# A minibinder for the S83–W97 loop region of an ASCH domain-containing proteinA phenylalanine on a surface loop is the most distinctive residue of this site on the target, an ASCH domain-containing protein. The starting design, a helical minibinder of 71 residues, lays side chains from two helices around it. All structures and outcomes here are computed, and none is measured by experiment.

Target sequence: MRAITVRQPWAWQIINQRKNIENRTRNIAGKYRGPAAIHAALKPDREALARLPMHAPEWVTAPRVFDYGVILGVVDLVDVHQSAPFCCASDWGELLWGGYHLVLANPRPIPIGQQPHVRGALGLWTLPDDVAAHVEELTRG

Starting design: QSMREKVIRFLRKVRRSLDEGKPLDKLIFHSEEAHREAPDVKNMQDLIDALKAGDVAEAKRLADLIIAQLQ

Backbone model:
Amino acid sequence: MRAITVRQPWAWQIINQRKNIENRTRNIAGKYRGPAAIHAALKPDREALARLPMHAPEWVTAPRVFDYGVILGVVDLVDVHQSAPFCCASDWGELLWGGYHLVLANPRPIPIGQQPHVRGALGLWTLPDDVAAHVEELTRG
Amino acid sequence: QSMREKVIRFLRKVRRSLDEGKPLDKLIFHSEEAHREAPDVKNMQDLIDALKAGDVAEAKRLADLIIAQLQ
């Protein structure tokens, strides 16, 4: 199974808030389409954490404490396209200069007590075989 | 998705980028492309001119104005 390392809170939002675009400066997926494990990076996006809606009435948008260095769940990578003004019907796609939107679907969360710890890598990387088998069992149907 | 919905979605992204203090050069580039693809939308050139002038407050006002006109 392939994996993508994403900083918090974005990784959590992909799995739990229907964030269906991963924004990248390069097409890290190439022609790959299919399952992708979402790995939470060890370092967060601190600016994004600071901008979490403090004045929002509902606290369902984000947890108080995020998990790091774990597989949060699995998505399907269904498309990749370049950022343009009218490129997709997603509010999650950022305006990028020459960058790419990885289009994600079908989020399958792993429960917090069962999330595997694994070392991340750059780009689209491959889970160790034992971790991949475990993630597949935890996200089956 | 109608062209009106596409322009509204784009301008919401522009407004959010302005609120976050993002660099203006990519907003100018994308706004010029949006204007070419949707030439009938009023005030898009005014928005582009405000962005080029670095007038963030005026750019925010114009983005909101255009969104309101399209709704």

In the starting model, binder M3, K6, V7, F10, A34, E37 and A38 surround that phenylalanine, target F86. Binder R9 and K13 meet the target loop around D91, while binder D25, K26 and H30 lie along target L95 to W97. Each step makes substitutions in the template, the best design so far, and is compared with it.

## 1. K6→D + E33→V

K6→D + E33→V comes out level with the template in the prediction and is not kept. On binder helix 1, D6 rests against target F86 as the lysine did. On helix 2, V33 takes over the glutamate's contact with target P85. Both target side chains are nonpolar, which may explain why these changes of charge are tolerated together.

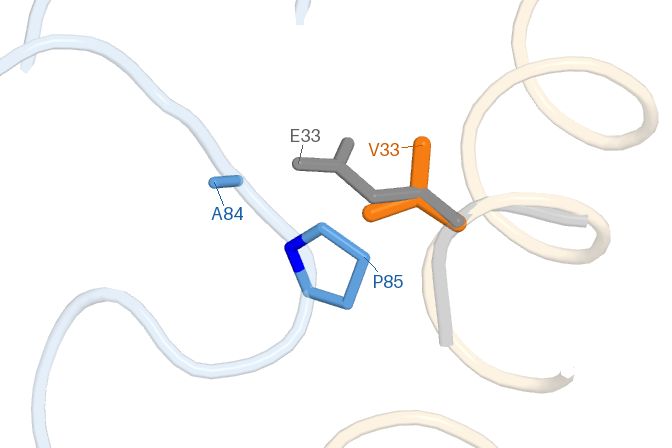
E33→V beside target A84 and P85, with the old side chain gray, the new one orange and target residues blue. Only one of the repeated predictions is pictured each time, with dashes for its possible hydrogen bonds; the description keeps to bonds found in a majority of the models.

## 2. K22→R

With K22→R, the design falls behind in the prediction, and the template stands. This binder loop lysine has no lasting contact with the target, and the arginine only grazes target E94. The positive charge is preserved, and the contacts do not explain the setback.

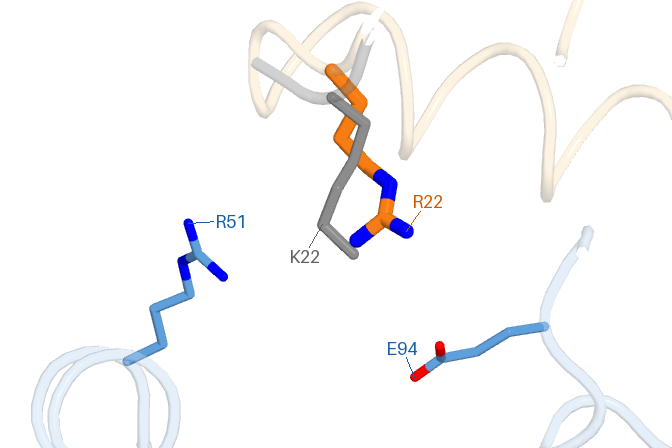
K22→R with target R51 and E94.

## 3. F10→L + V14→I

F10→L + V14→I comes out far behind in the prediction and is discarded. On binder helix 1, L10 still meets target P85, F86 and L95, and I14 brushes L95 as the valine did. Elsewhere, binder D25 loses target W97 and binder A38 loses target F86, although binder R9, F29 and H30 gain contacts. Leucine may fill this nonpolar patch less well than an aromatic ring, but the bulkier I14 could also contribute.

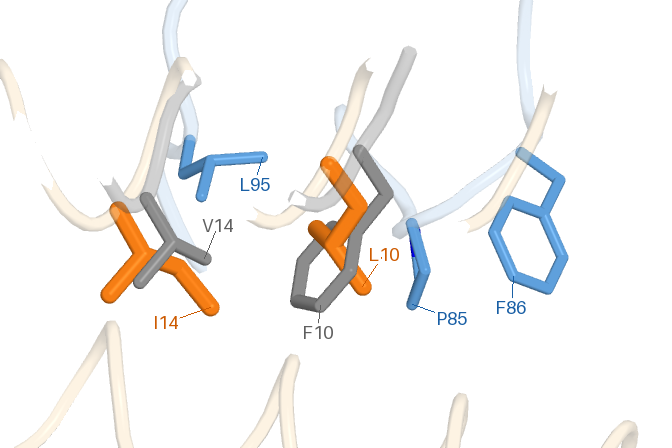
F10→L + V14→I with target P85, F86 and L95.

## 4. D25→E + E37→Q

The pair D25→E + E37→Q comes out ahead in the prediction and becomes the template. Both helix 2 positions keep their partners, binder E25 against target W97 and binder Q37 against target F86. A longer side chain may reach the tryptophan more easily, and a neutral amide may sit more comfortably beside phenylalanine than a carboxylate. Neither substitution can be credited separately.

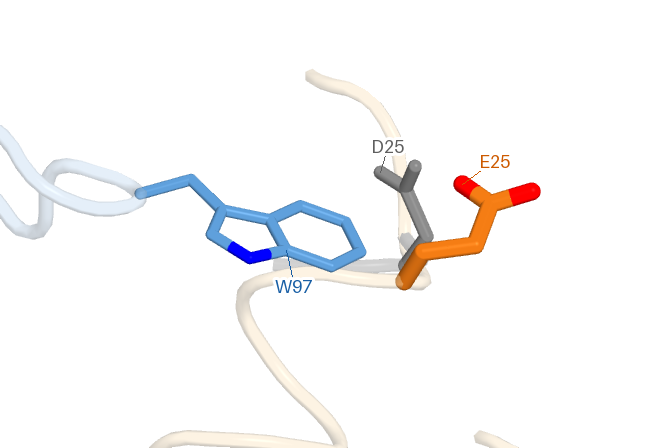
D25→E beside target W97.

## 5. K6→N + K13→M

K6→N + K13→M lands far behind in the prediction, with no reliable placement of the binder, and is dropped. In the template, binder K6 touches target F86, while binder K13 hydrogen-bonds to the backbone of target S90 and G93 and lies against D91 and L95. Methionine cannot donate those bonds. Since position 6 accepted aspartate in step 1, losing K13 is the likelier cause.

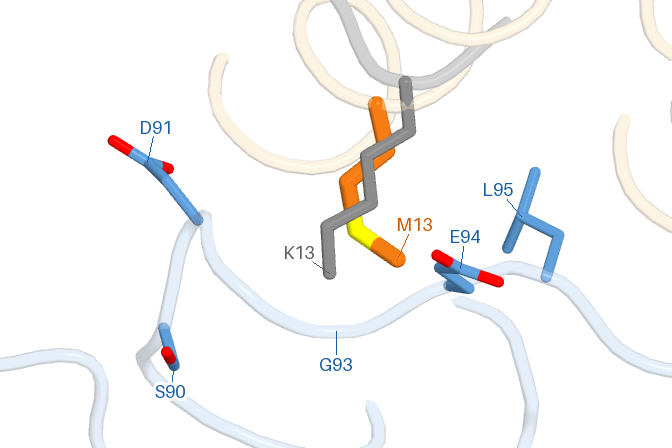
K13→M with target S90, D91, G93, E94 and L95.

## 6. R9→K + K13→Y

For R9→K + K13→Y, the prediction puts the design far behind and leaves its docking uncertain, so the template stays. Binder R9 had formed a salt bridge with target D91 and touched A89 and S90. Lysine keeps that charge with less reach, while tyrosine at 13 replaces a flexible amine with a bulky ring. The pair probably disrupts the polar fit to this loop.

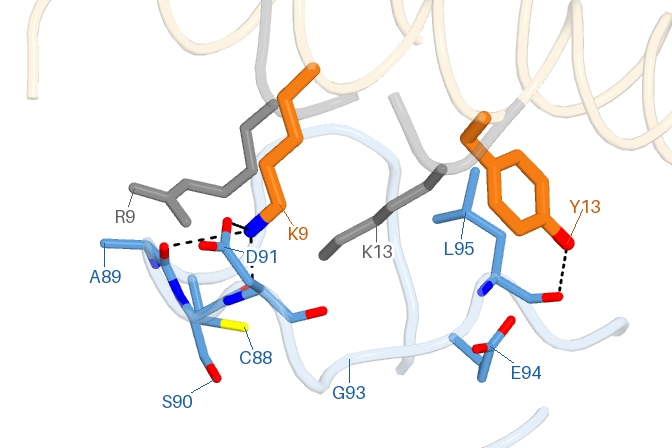
R9→K + K13→Y with the target loop, including A89, S90, D91 and G93.

## 7. K6→Y

On its own, K6→Y comes out behind in the prediction and is set aside. The binder's tyrosine keeps the contact with target F86 and extends to C88 and A89, while binder F29 picks up target W97. A wider footprint therefore need not mean stronger predicted binding. The ring may crowd the loop, though the contacts do not show this.

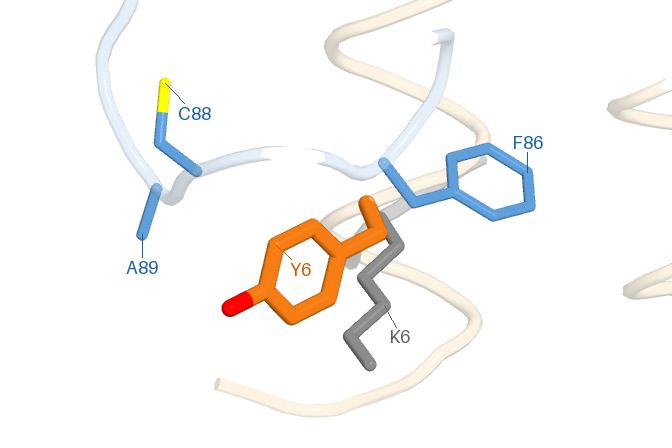
K6→Y with target F86, C88 and A89.

## 8. R9→Y + E33→Q

R9→Y + E33→Q finishes far behind in the prediction and is not adopted. Binder Y9 touches target A89, S90 and D91 but cannot form the arginine's salt bridge, and binder Q33 stays against target P85. Binder R12 now pairs with target D91 and binder F29 reaches W97, but binder K13 loses D91 and binder E25 loses W97. The replacement salt bridge seems not to make up for R9, although Q33 may share the cost.

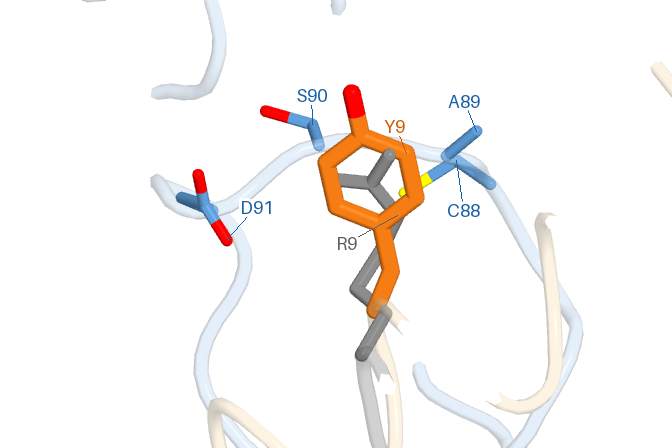
R9→Y with target C88, A89, S90 and D91.

## 9. F29→P

F29→P moves ahead in the prediction and is carried forward. The phenylalanine on binder helix 2 had no steady partner, whereas the proline sits against target W97. Binder K22 gains a salt bridge with target E94, binder L27 meets target L95, and binder R9 bonds to the backbone of target A89. Binder E25 gives up its packing against W97, and binder H30 loses its bond to the target L96 backbone.

Proline often disrupts helices, but its ring also stacks well on tryptophan. The scattered changes suggest that it helps reseat this part of the binder.

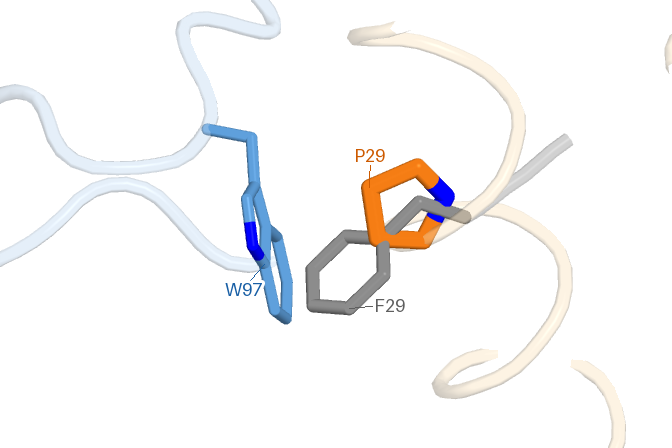
F29→P beside target W97.

## 10. V14→P + E33→D

With V14→P + E33→D, the design drops far behind in the prediction, no dependable complex emerges, and the template is retained. Binder V14 had only skimmed target L95, and binder E33 had rested on target P85. A proline at 14 probably distorts helix 1 right beside K13, though the shorter D33 may also matter.

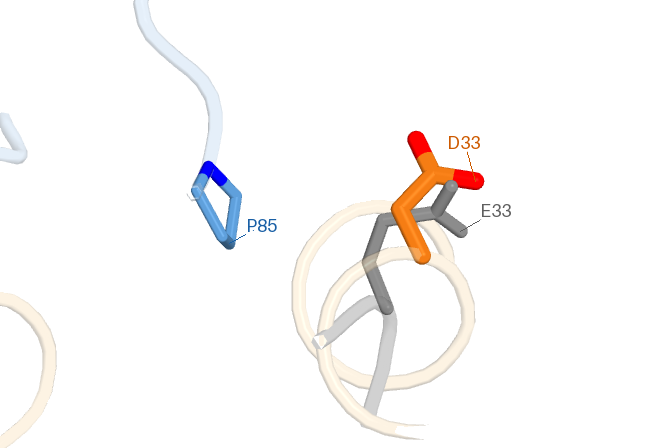
E33→D beside target P85.

## 11. Q1→E

Q1→E leaves the prediction about even and is not kept. The binder's first residue makes only glancing contact with target A89 in either form, so the added charge probably has little to act on. Binder K13 gains a contact with target G93, to no evident benefit.

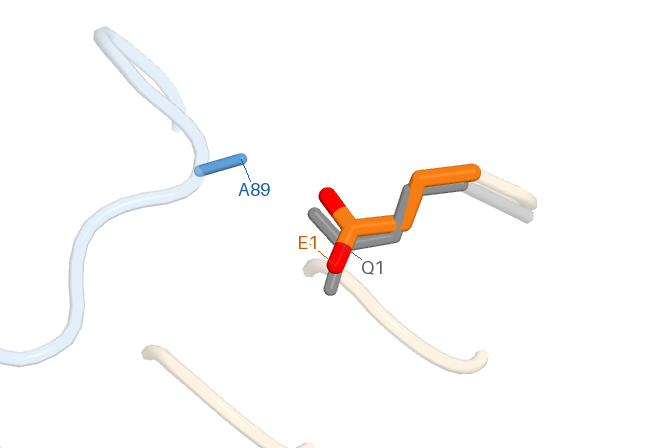
Q1→E near target A89.

## 12. Q37→V

The prediction for Q37→V ties with the template, which remains in place. Valine on binder helix 2 meets target F86 just as glutamine does. This contact apparently needs no amide and gains nothing from a purely nonpolar side chain.

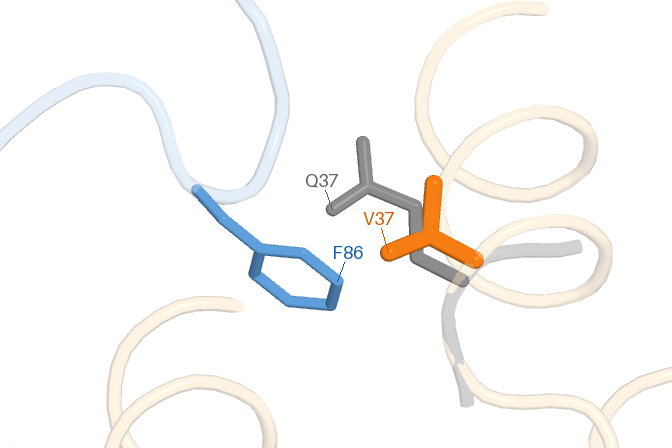
Q37→V beside target F86.

## 13. E20→I + E33→S

E20→I + E33→S comes out far behind in the prediction and is abandoned. Binder E20 lay against target R51, a residue that I20 hardly reaches. Binder S33 no longer holds target P85, and binder H30 slips from target P85 and L96. Removing an acid near the arginine and shortening position 33 could each loosen the interface, and their effects cannot be separated.

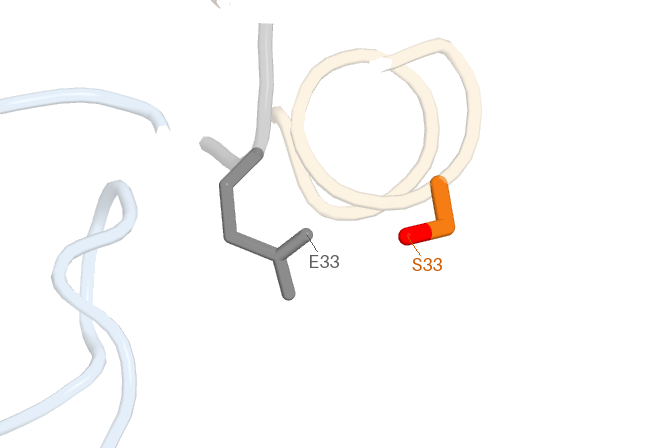
E33→S with the old binder laid onto the new pose and no target residue close enough to draw.

## 14. D49→N

D49→N makes no clear difference in the prediction, and the template is unchanged. Neither residue at this position on binder helix 3 holds a contact with the target, which is consistent with its charge mattering little.

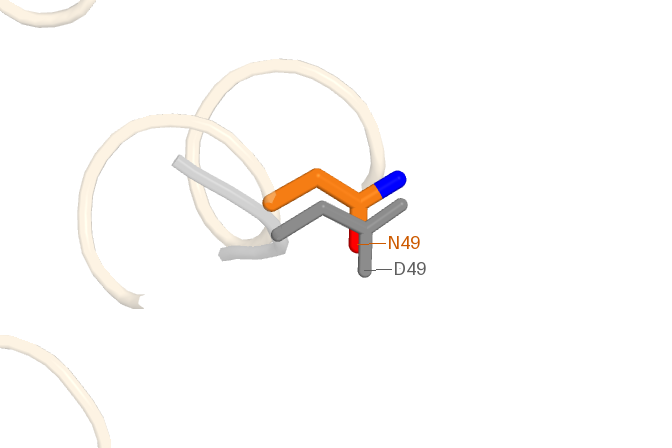
D49→N, with no target residue close enough to draw.

## 15. K26→D + D40→G

K26→D + D40→G pulls ahead in the prediction and becomes the template. On binder helix 2, K26 lay against target L96 and W97. D26 keeps the L96 contact and hydrogen-bonds to the W97 backbone, where a carboxylate can accept a bond that lysine's amine cannot. That is a plausible source of the gain. Binder position 40 has no steady target contact before or after, but glycine could help indirectly by relaxing its loop.

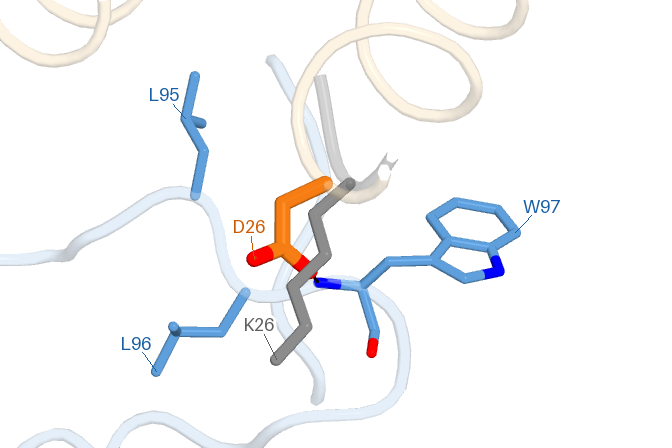
K26→D with target L95, L96 and W97.

## 16. K6→R + P29→Y

The prediction places K6→R + P29→Y behind, so the pair is not kept. Binder R6 still touches target F86, binder Y29 still touches target W97, and binder H30 gains a bond to the target S83 backbone. Step 9 favored proline over another aromatic residue at 29, so losing it may be the cost, though R6 is not tested alone.

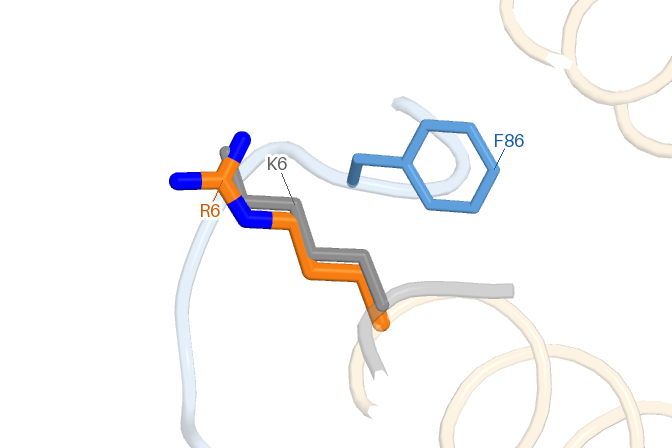
K6→R beside target F86.

## 17. E25→Y + Q37→I

E25→Y + Q37→I runs level in the prediction and does not replace the template. Binder position 25 now only brushes target W97, whether as glutamate or tyrosine. Binder I37 maintains the contact with target F86, matching the tolerance seen with valine in step 12.

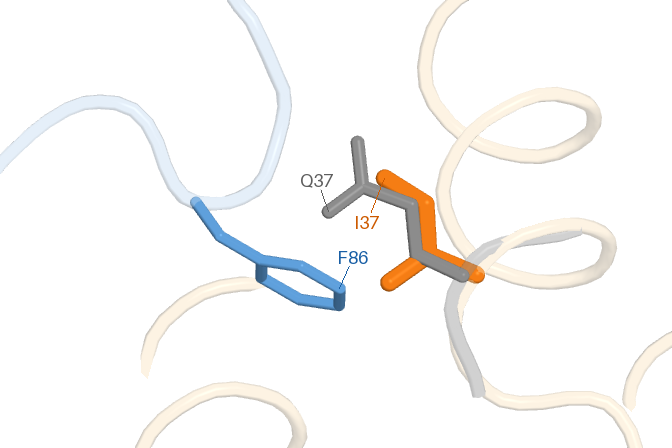
Q37→I beside target F86.

## 18. L27→M + H30→F

L27→M + H30→F ends up behind in the prediction and is not taken up. On binder helix 2, M27 loses the leucine's contact with target L95. Binder F30 covers the same target residues as the histidine (S83 to P85 and L95 to W97) but cannot hydrogen-bond to S83. Binder D26 also loses its contact with target L96 and its bond to the W97 backbone. These losses plausibly explain the result, without singling out either substitution.

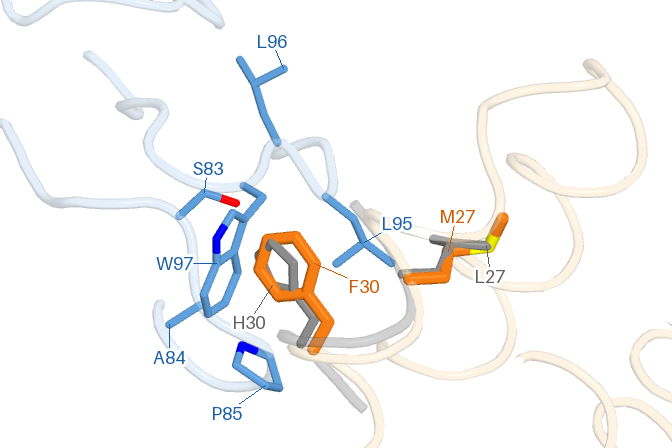
L27→M + H30→F with target S83, A84, P85, L95, L96 and W97.

## The resulting design

The best design is the template from step 15, carrying D25→E + K26→D + F29→P + E37→Q + D40→G. It comes out far ahead of the starting design in the prediction, and its modelled interface is confident.

Final design: QSMREKVIRFLRKVRRSLDEGKPLEDLIPHSEEAHRQAPGVKNMQDLIDALKAGDVAEAKRLADLIIAQLQ

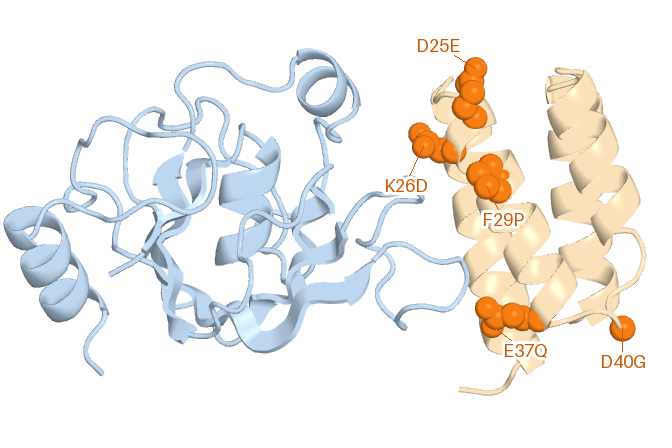
The final complex, with the target pale blue, the binder pale orange and side chains that differ from the start as orange spheres.

## What this target wants from a binder

The predictions favor a largely nonpolar cradle for target P85, F86 and L95, built around binder F10 with M3, V7, L27 and A34. At its rim, binder position 37 accepts glutamine, valine or isoleucine, and position 33 appears to need enough side chain to reach target P85.

The polar target loop from A89 to G93 is best served by binder R9, which pairs with D91, and binder K13, which donates hydrogen bonds to the backbone. Around target L96 and W97, the models favor aspartate at binder 26, proline at 29, and a histidine at 30 that also bonds to target S83. Binder E20 beside target R51 and binder K22 opposite target E94 complete the edge. Much of this evidence comes from paired substitutions, so individual roles remain inferences.

The predictions argue against tyrosine at binder 6 and arginine at 22. More tentatively, they disfavor replacing R9, F10 or K13, putting proline at 14, and returning an aromatic ring to 29. They reward well-matched contacts more consistently than added bulk.